The starting design is a 90-residue helical minibinder set against an MmcQ/YjbR family DNA-binding protein from Leeia. Each outcome and contact below reflects how a structure prediction sees the interface, and none is a laboratory measurement.

Target sequence: MNIHRLLAHCRTLPGVQEDVKWGNAHCCMVAEKLFAIIRLDERGQPQAAMSIKVDSHRFLELSDLPGIQPAPYLARNHWLLLEADCVLPDEEVEALISRSWHLIASRLPKRQRETLGLA

Starting design: DDEEEEEEEDDKEDKYEELLFRLIALYEELAEDFPDFAPLFKRFMEDVGEGKLDEEEYEEVVKELKKSKPNKIAKQFLEALEEMYELDQQ

Here is the predicted structure of the unmutated complex.
């Protein structure tokens, strides 16, 4: 997993905002709502692990893959933790990140969805 | 206008998810500093993650954190807990 490549992908998504929260979490957001979270090490550098939201109907199949597990305590909200040894190539993780963004953005008020180019 | 009510419900779900991520981040720091709390926090967090806010466990966690010499991490954890409890009561 190339965490810097995955972060660069987050930055391509419409309306993305980034912030470091709680002292140790690099948060990727749209309209202030989380769609991807990366833990930081003691030096403030991103660790090779990312939490994202996935479709409910894909949650079980994805969580069974090597290097992927339900995000701790957030399984019922369909968040996954993708670890450094995630079996998926970075290209497929990028697609999942885009889908996470879409799941969050599609729930926004109509005005905000239109600003982002969603119906 | 109907969208304003749906927005408020979606906002509460998103806030609840943010609070859980905040609690997890703070718990990892807190559990390392206070190993005697780790089983209690783990049990509470597991129940919360399954949609079950057990009031006895919540009160126990709050009580234990207030007995400890409060530090910045413990205070932030208590604040997030109280926010989550208030949100759950709505």
């Amino acid at each position: 997993m190339n965490i810097h490549r995955l972060l660069a992908h987050c930055r391509t998504l419409p309306g993305v905002q980034e912030d470091v929260k709680w002292g140790n979490a690099h948060c990727c957001m749209v309209a202030e709502k989380l769609f991807a979270i990366i833990r930081l090490d003691e030096r403030g550098q991103p660790q090779a692990a990312m939490s994202i939201k996935v479709d409910s109907h894909r949650f079980l199949e994805l969580s069974d893959l090597p290097g992927i597990q339900p995000a701790p305590y957030l399984a019922r909200n369909h968040w996954l933790l993708l670890e450094a040894d995630c079996v998926l190539p970075d290209e497929e993780v990028e697609a999942l990140i885009s889908r996470s963004w879409h799941l969050i953005a599609s729930r926004l008020p109509k005005r905000q969805r239109e600003t982002l180019g969603l119906a | 206008d109907d969208e304003e009510e749906e927005e408020e419900e979606d906002d509460k779900e998103d806030k609840y998810e943010e609070l859980l991520f905040r609690l997890i981040a703070l718990y990892e720091e807190l559990a390392e500093d206070f190993p005697d709390f780790a089983p209690l926090f783990k049990r509470f967090m597991e129940d919360v993650g399954e949609g079950k806010l057990d009031e006895e466990e919540y009160e126990e966690v709050v009580k234990e954190l207030k007995k400890s010499k409060p530090n910045k991490i413990a205070k932030q954890f208590l604040e997030a807990l109280e926010e989550m409890y208030e949100l759950d009561q709505q």

The binder lays its first helix along the target. At the acidic end, binder E3, D10, D11, E13 and D14 form salt bridges among target K33, K53, R107 and R113. Midway, binder E17 pairs with target K53 and hydrogen-bonds to N77 and W79, while binder F21 sits among target W22, I37, S51, L74 and W79. From the second helix, binder M45 and E46 rest against target Y73. Every trial makes one or more swaps in the incumbent, the best design so far, and is judged against it.

Trial 1 makes E3→Q + L20→P + I24→V + E46→K, and predicted binding is greatly reduced. In the incumbent, binder E3 pairs with target R113, L20 touches target L74, and I24 and E46 lie against target Y73. The variant cannot be placed reliably on the target. Proline lacks the backbone NH that a helix needs, so P20 is a reasonable suspect, but the swaps are not tested separately.

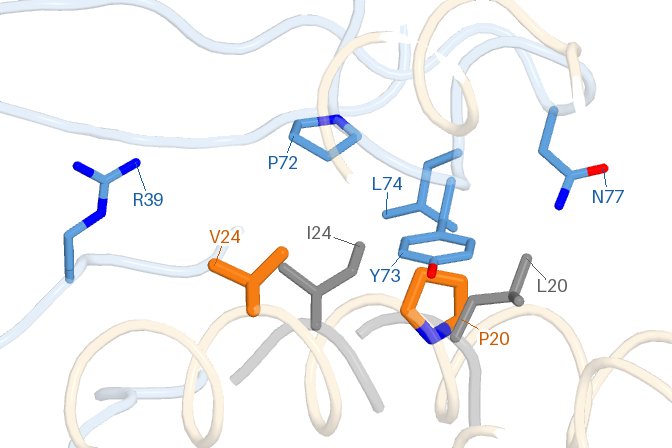
L20→P and I24→V near target P72, Y73 and L74, with old side chains in gray, new ones in orange and target residues in blue. Throughout, dashed lines are the polar contacts of just the one model drawn; the description keeps to bonds found in a majority of the models.

Trial 2, G49→W, is strongly disfavored by the calculation. Binder G49, in the second helix, only grazes target Y73 and R76, and with tryptophan there no dependable binding arrangement emerges. The likely reading is that a site occupied by the smallest residue has no room for the largest.

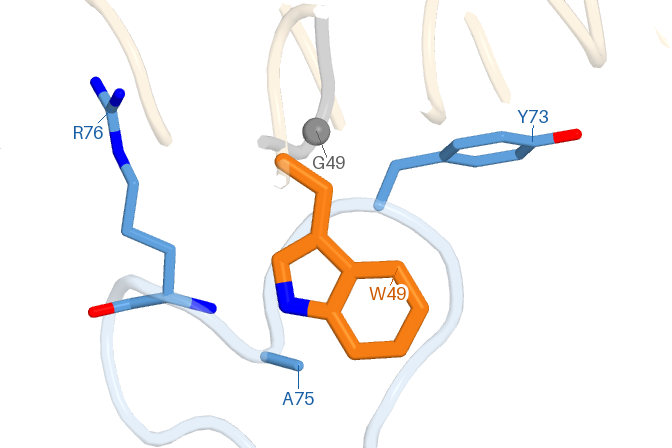
G49→W beside target Y73, A75 and R76.

In trial 3, Y16→F, predicted binding is reduced. Binder Y16 makes only glancing contact with target R76, whereas phenylalanine, lacking the hydroxyl, settles against it. The contacts do not explain the decline, and they show that an added contact need not mean a better design.

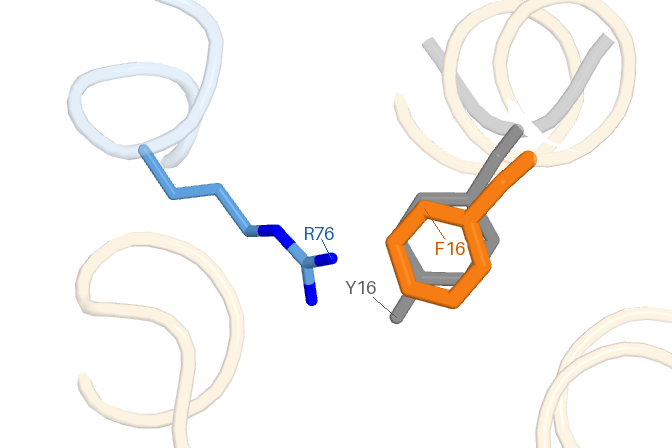
Y16→F beside target R76.

With I24→T in trial 4, predicted binding is greatly improved. Threonine is branched like isoleucine but smaller and more polar, and it keeps the contact with target Y73. The visible gains lie far along the helix, where binder E7 now hydrogen-bonds to the backbone of target K110 and pairs with R113. Perhaps the smaller side chain lets the whole helix seat differently, though the local contacts do not show why. This variant becomes the incumbent.

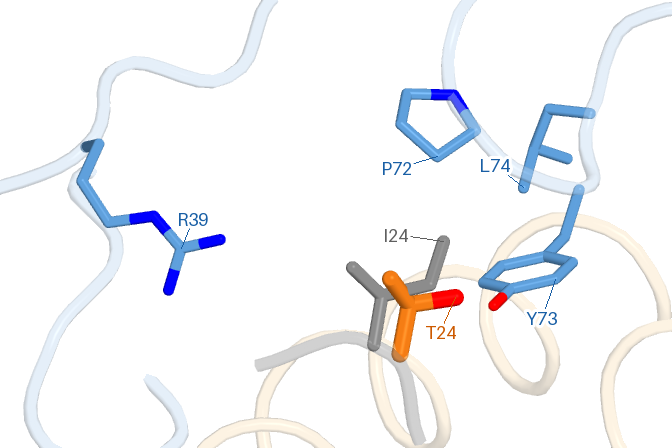
I24→T with target R39, P72, Y73 and L74.

Trial 5 combines D11→E + E29→L + M45→K + E50→L, a set the calculation heavily disfavors. Beforehand, binder D11 pairs with target K33 and M45 lies against target Y73, while E29 and E50 merely brush target N24 and R76, respectively. Afterward, the position of the binder is uncertain. Putting a charge on a hydrophobic contact and leucines beside polar residues could each do harm, but the blame cannot be divided.

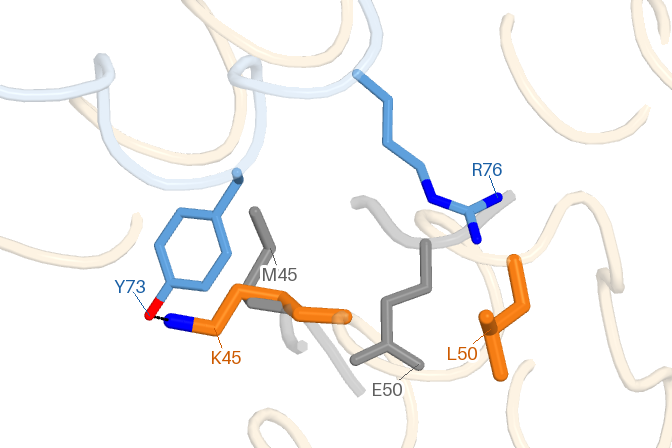
M45→K and E50→L near target Y73 and R76.

Trial 6 tries E17→I, and predicted binding is sharply reduced. Isoleucine still touches target L74, N77 and W79, but cannot make the glutamate's salt bridge to K53 or its hydrogen bond to W79. Binder E3 and E7 also lose their polar links to the target around K110 and R113. Giving up these interactions with nothing to compensate plausibly accounts for the loss in this design.

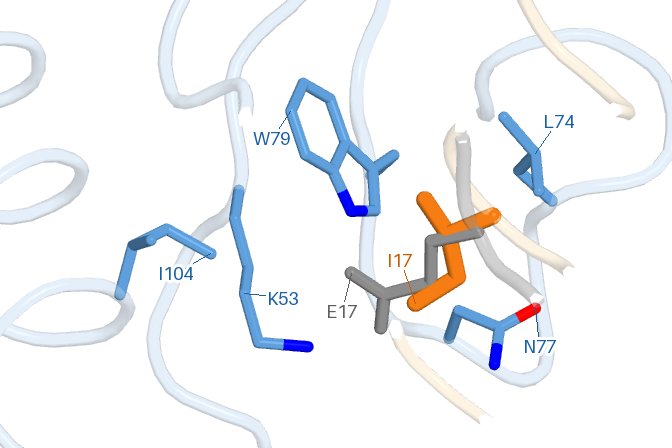
E17→I among target K53, L74, N77 and W79.

Trial 7, F21→W, leaves predicted binding essentially unchanged. The larger ring meets the same target residues as the phenylalanine: W22, L34, I37, S51, A71, L74 and W79. This mostly hydrophobic pocket appears to accept either aromatic. Elsewhere, binder Y27 reaches target Y73, binder E17 slips off target L74, and binder E7 loses its bonds to target K110 and R113, so those bonds alone are unlikely to explain trial 4. The incumbent keeps F21.

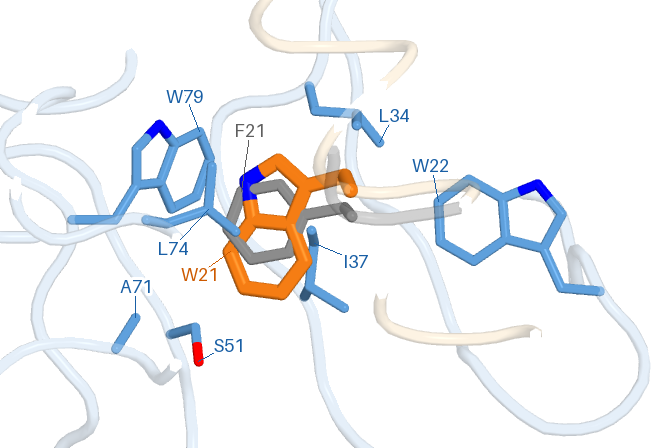
F21→W surrounded by target W22, L34, I37, L74 and W79.

The swap in trial 8 is E17→K, which the calculation strongly disfavors. The glutamate's partners include target K53 and W79, but the lysine variant finds no well-defined place on the target. Charge reversal probably replaces attraction to K53 with repulsion, on a surface that is already positive.

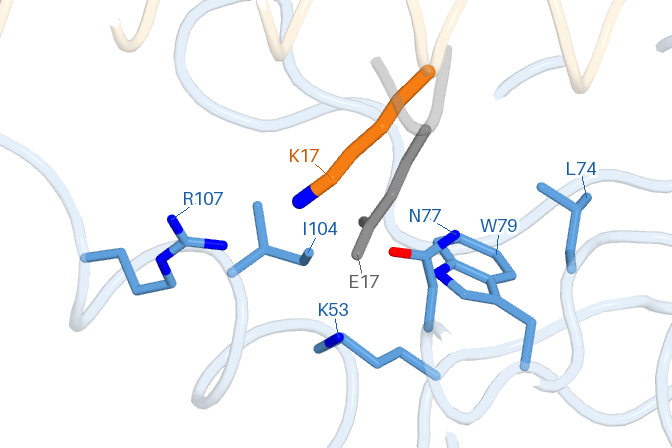
E17→K near target K53, N77, W79 and R107.

For M45→Y in trial 9, predicted binding is much reduced. Tyrosine touches target Y73 just as methionine does, yet at the distant acidic end binder E3 loses target R113 and binder E7 loses the backbone of target K110. A rigid, bulky ring may shift the binder where a flexible methionine adapts, although the contacts leave the cause open.

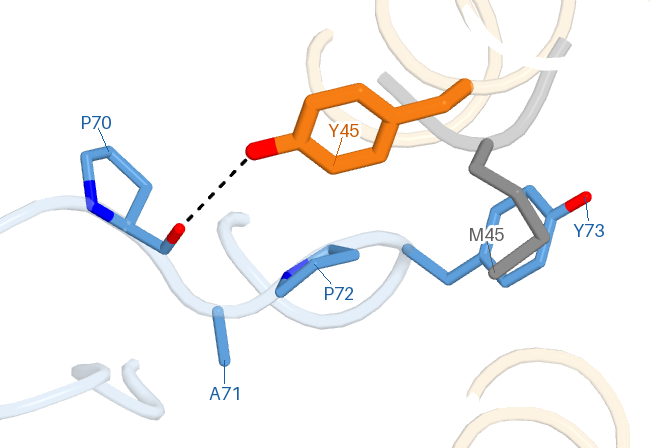
M45→Y near target P72 and Y73, with the old binder laid onto the new pose.

Trial 10 brings E13→W + E17→I + F21→A + R22→W, and predicted binding is reduced by a wide margin. The swaps remove the charges with which binder E13 and E17 hold target R107 and K53, strip the ring from the hydrophobic pocket, and replace an arginine lying against target W22. No trustworthy complex results. Since E17→I is costly by itself, the share of the other swaps is unknown.

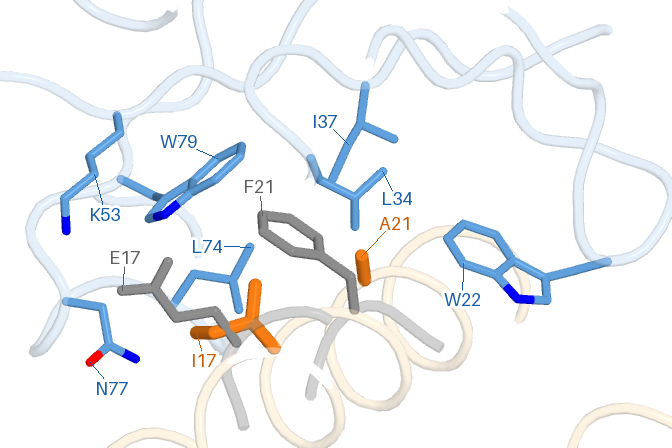
F21→A and E17→I facing target W22, I37, K53, L74 and W79.

Trial 11, K72→P, is favored by the calculation. Binder position 72 lies in the fourth helix, and neither residue there makes lasting contact with the target, so the interface offers no explanation. Proline can suit the start of a helix, and it may steady the binder's own fold. The incumbent now carries T24 and P72.

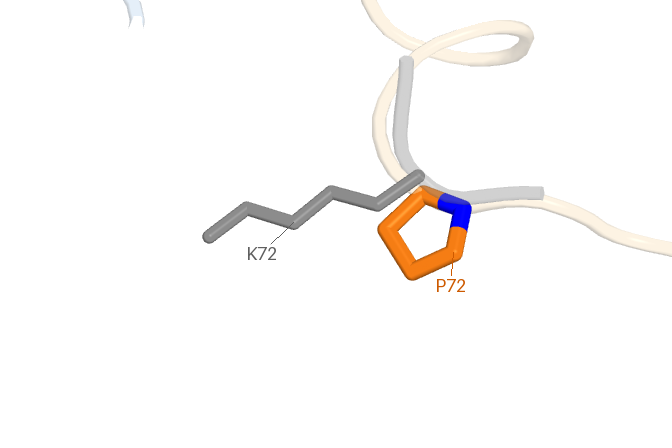
K72→P, with no target residue close enough to be drawn.

In trial 12 the swaps are E17→V + L20→M + A25→F + E29→Q, and predicted binding is improved. Binder A25 touches target W22 and makes a backbone hydrogen bond to N24. Phenylalanine keeps both and spreads across target N24, A25, I37, I38 and R39, apparently covering surface that a methyl group cannot reach. Binder M20 adds target Y73 to the leucine's contact with L74. Binder Q29 retains the hydrogen bond to target N24 and adds one to the backbone of target W22.

Binder V17 stays against target L74, N77 and W79 but gives up the glutamate's polar bonds, while binder E13 picks up a hydrogen bond to N77. Binder Y16 and E28 gain contact with target N77 and R39, respectively, and binder E18 and F21 lose target W22 and A71, respectively. Set beside trial 6, this suggests that E17 is expendable when other contacts compensate, or that valine fits better than isoleucine. No single swap can take the credit, and all four pass into the incumbent.

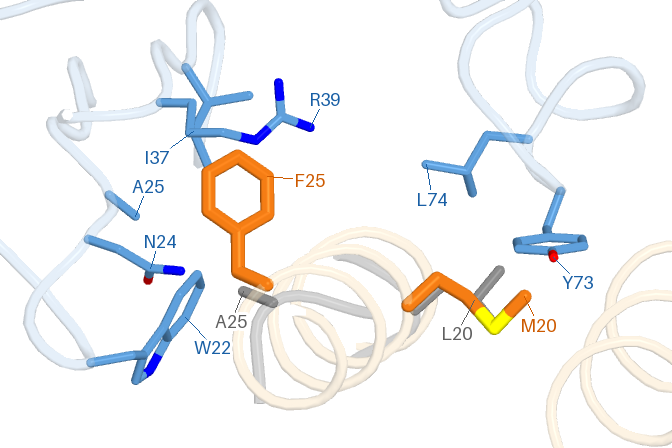
A25→F and L20→M against target W22, N24, I37, R39, Y73 and L74.

Trial 13 tests E7→D + D14→W + F21→K + G49→W and is heavily disfavored by the calculation. Binder E7, which reaches target P109, K110 and R113, is shortened, and binder D14 loses the charge that pairs with target K33 and R107. A lysine replaces the ring in the hydrophobic pocket. The variant has no reliable docking position, but G49→W does that much alone, so little can be concluded about the rest.

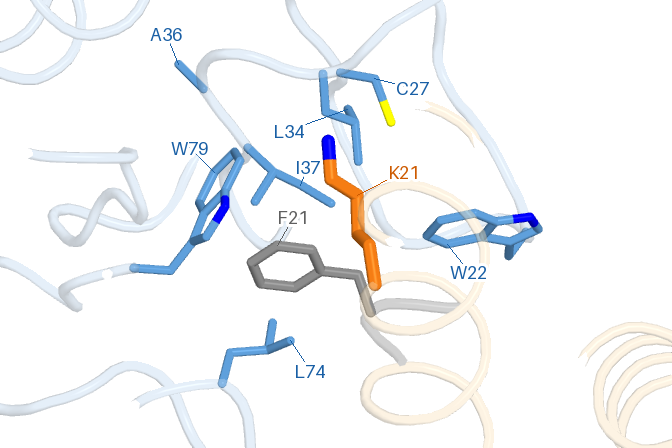
F21→K near target W22, L34, I37, L74 and W79, with the variant laid onto the earlier design's pose.

After E7→M + E18→L + F21→Y + E50→R in trial 14, predicted binding is about the same. Binder M7 keeps target P109 but drops the bonds to K110 and R113, and binder L18 exchanges target L34 for W22. Binder Y21 fills the same pocket and adds L34, while binder R50 preserves a hydrogen bond to target R76 that uses the binder's backbone. Binder Y16 and T24 also pick up target L74 and Y73, respectively. Gains and losses may cancel, and the incumbent stands.

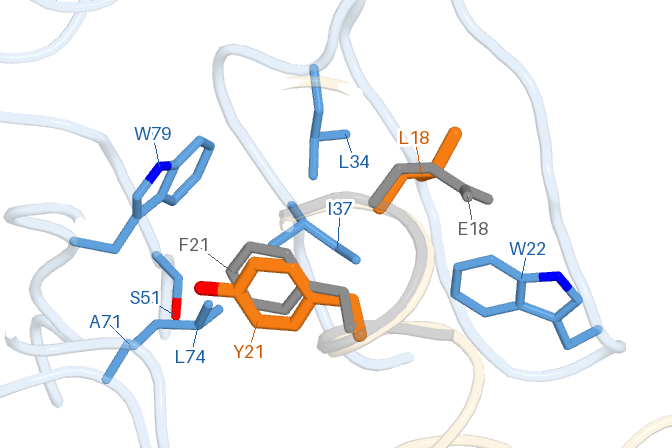
F21→Y and E18→L with target W22, L34, I37, L74 and W79.

Trial 15, D11→E, is neither favored nor disfavored by the calculation. Both acids form the salt bridge to target K33, whose flexible side chain can presumably accommodate either length. D11 stays.

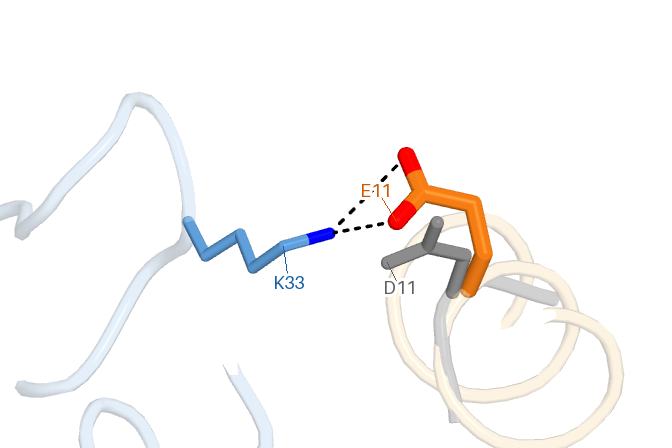
D11→E beside target K33.

With P70→D in trial 16, predicted binding is effectively unchanged. This binder loop position has no persistent contact with the target before or after. Binder F21 regains target A71, to no evident benefit, and the swap is not kept.

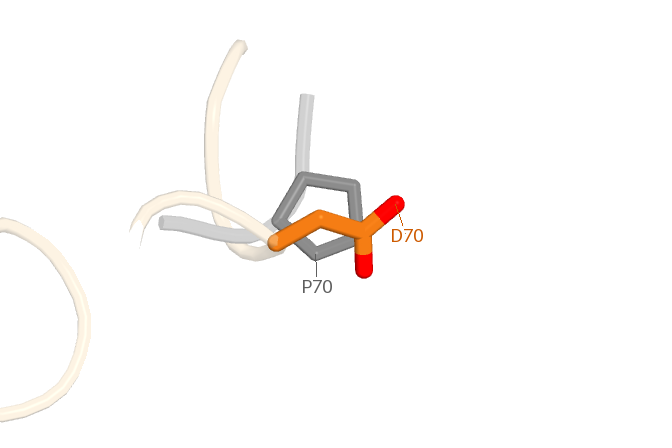
P70→D, with no target residue near enough to show.

Trial 17 makes K69→P, and predicted binding shows no real change. Lysine and proline alike stay clear of the target in this binder loop. Unlike the same substitution at position 72, it is not carried forward.

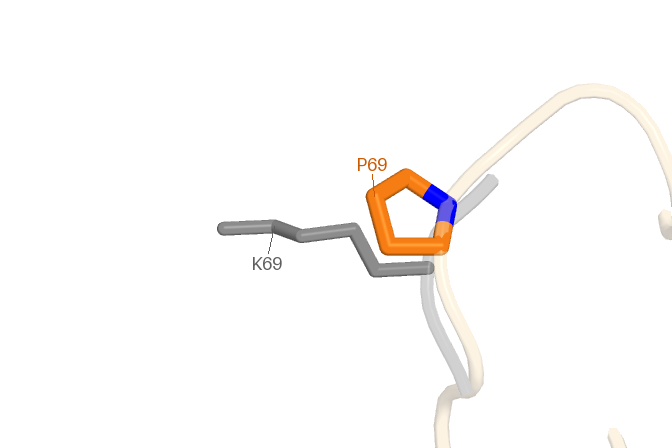
K69→P, with no target residue within drawing range.

The best design overall is the incumbent from trial 12, carrying E17→V + L20→M + I24→T + A25→F + E29→Q + K72→P. Its interface is confidently modelled, and its predicted binding is greatly improved over the start.

Final design: DDEEEEEEEDDKEDKYVELMFRLTFLYEQLAEDFPDFAPLFKRFMEDVGEGKLDEEEYEEVVKELKKSKPNPIAKQFLEALEEMYELDQQ

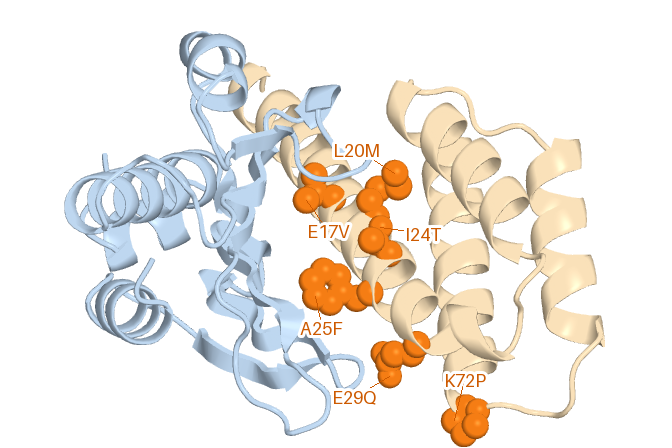
The whole final complex, with the target pale blue, the binder pale orange and side chains that differ from the start as orange spheres.

For this target, the predictions favor a helix that is acidic at one end and hydrophobic further along. Binder positions 3, 7, 10, 11, 13 and 14 present carboxylates to target K33, K53, R107 and R113, with either acid serving at 11 and some latitude at 7. Position 21 suits an aromatic ring in the pocket of target W22, I37, L74 and W79, where phenylalanine, tryptophan and, among other swaps, tyrosine are all accommodated. Threonine is favored over isoleucine at 24, and tyrosine over phenylalanine at 16. V17, M20, F25 and Q29 are favored as a group, extending the interface toward target N24 and R39, and P72 helps from outside it.

The predictions argue against lysine at binder position 17, and against isoleucine there as a lone replacement for glutamate. They also disfavor bulky rings at 45 and 49, where methionine and glycine sit near target Y73. Proline within the first helix and loss of the ring at 21 look risky on chemical grounds, though both appear only alongside other swaps.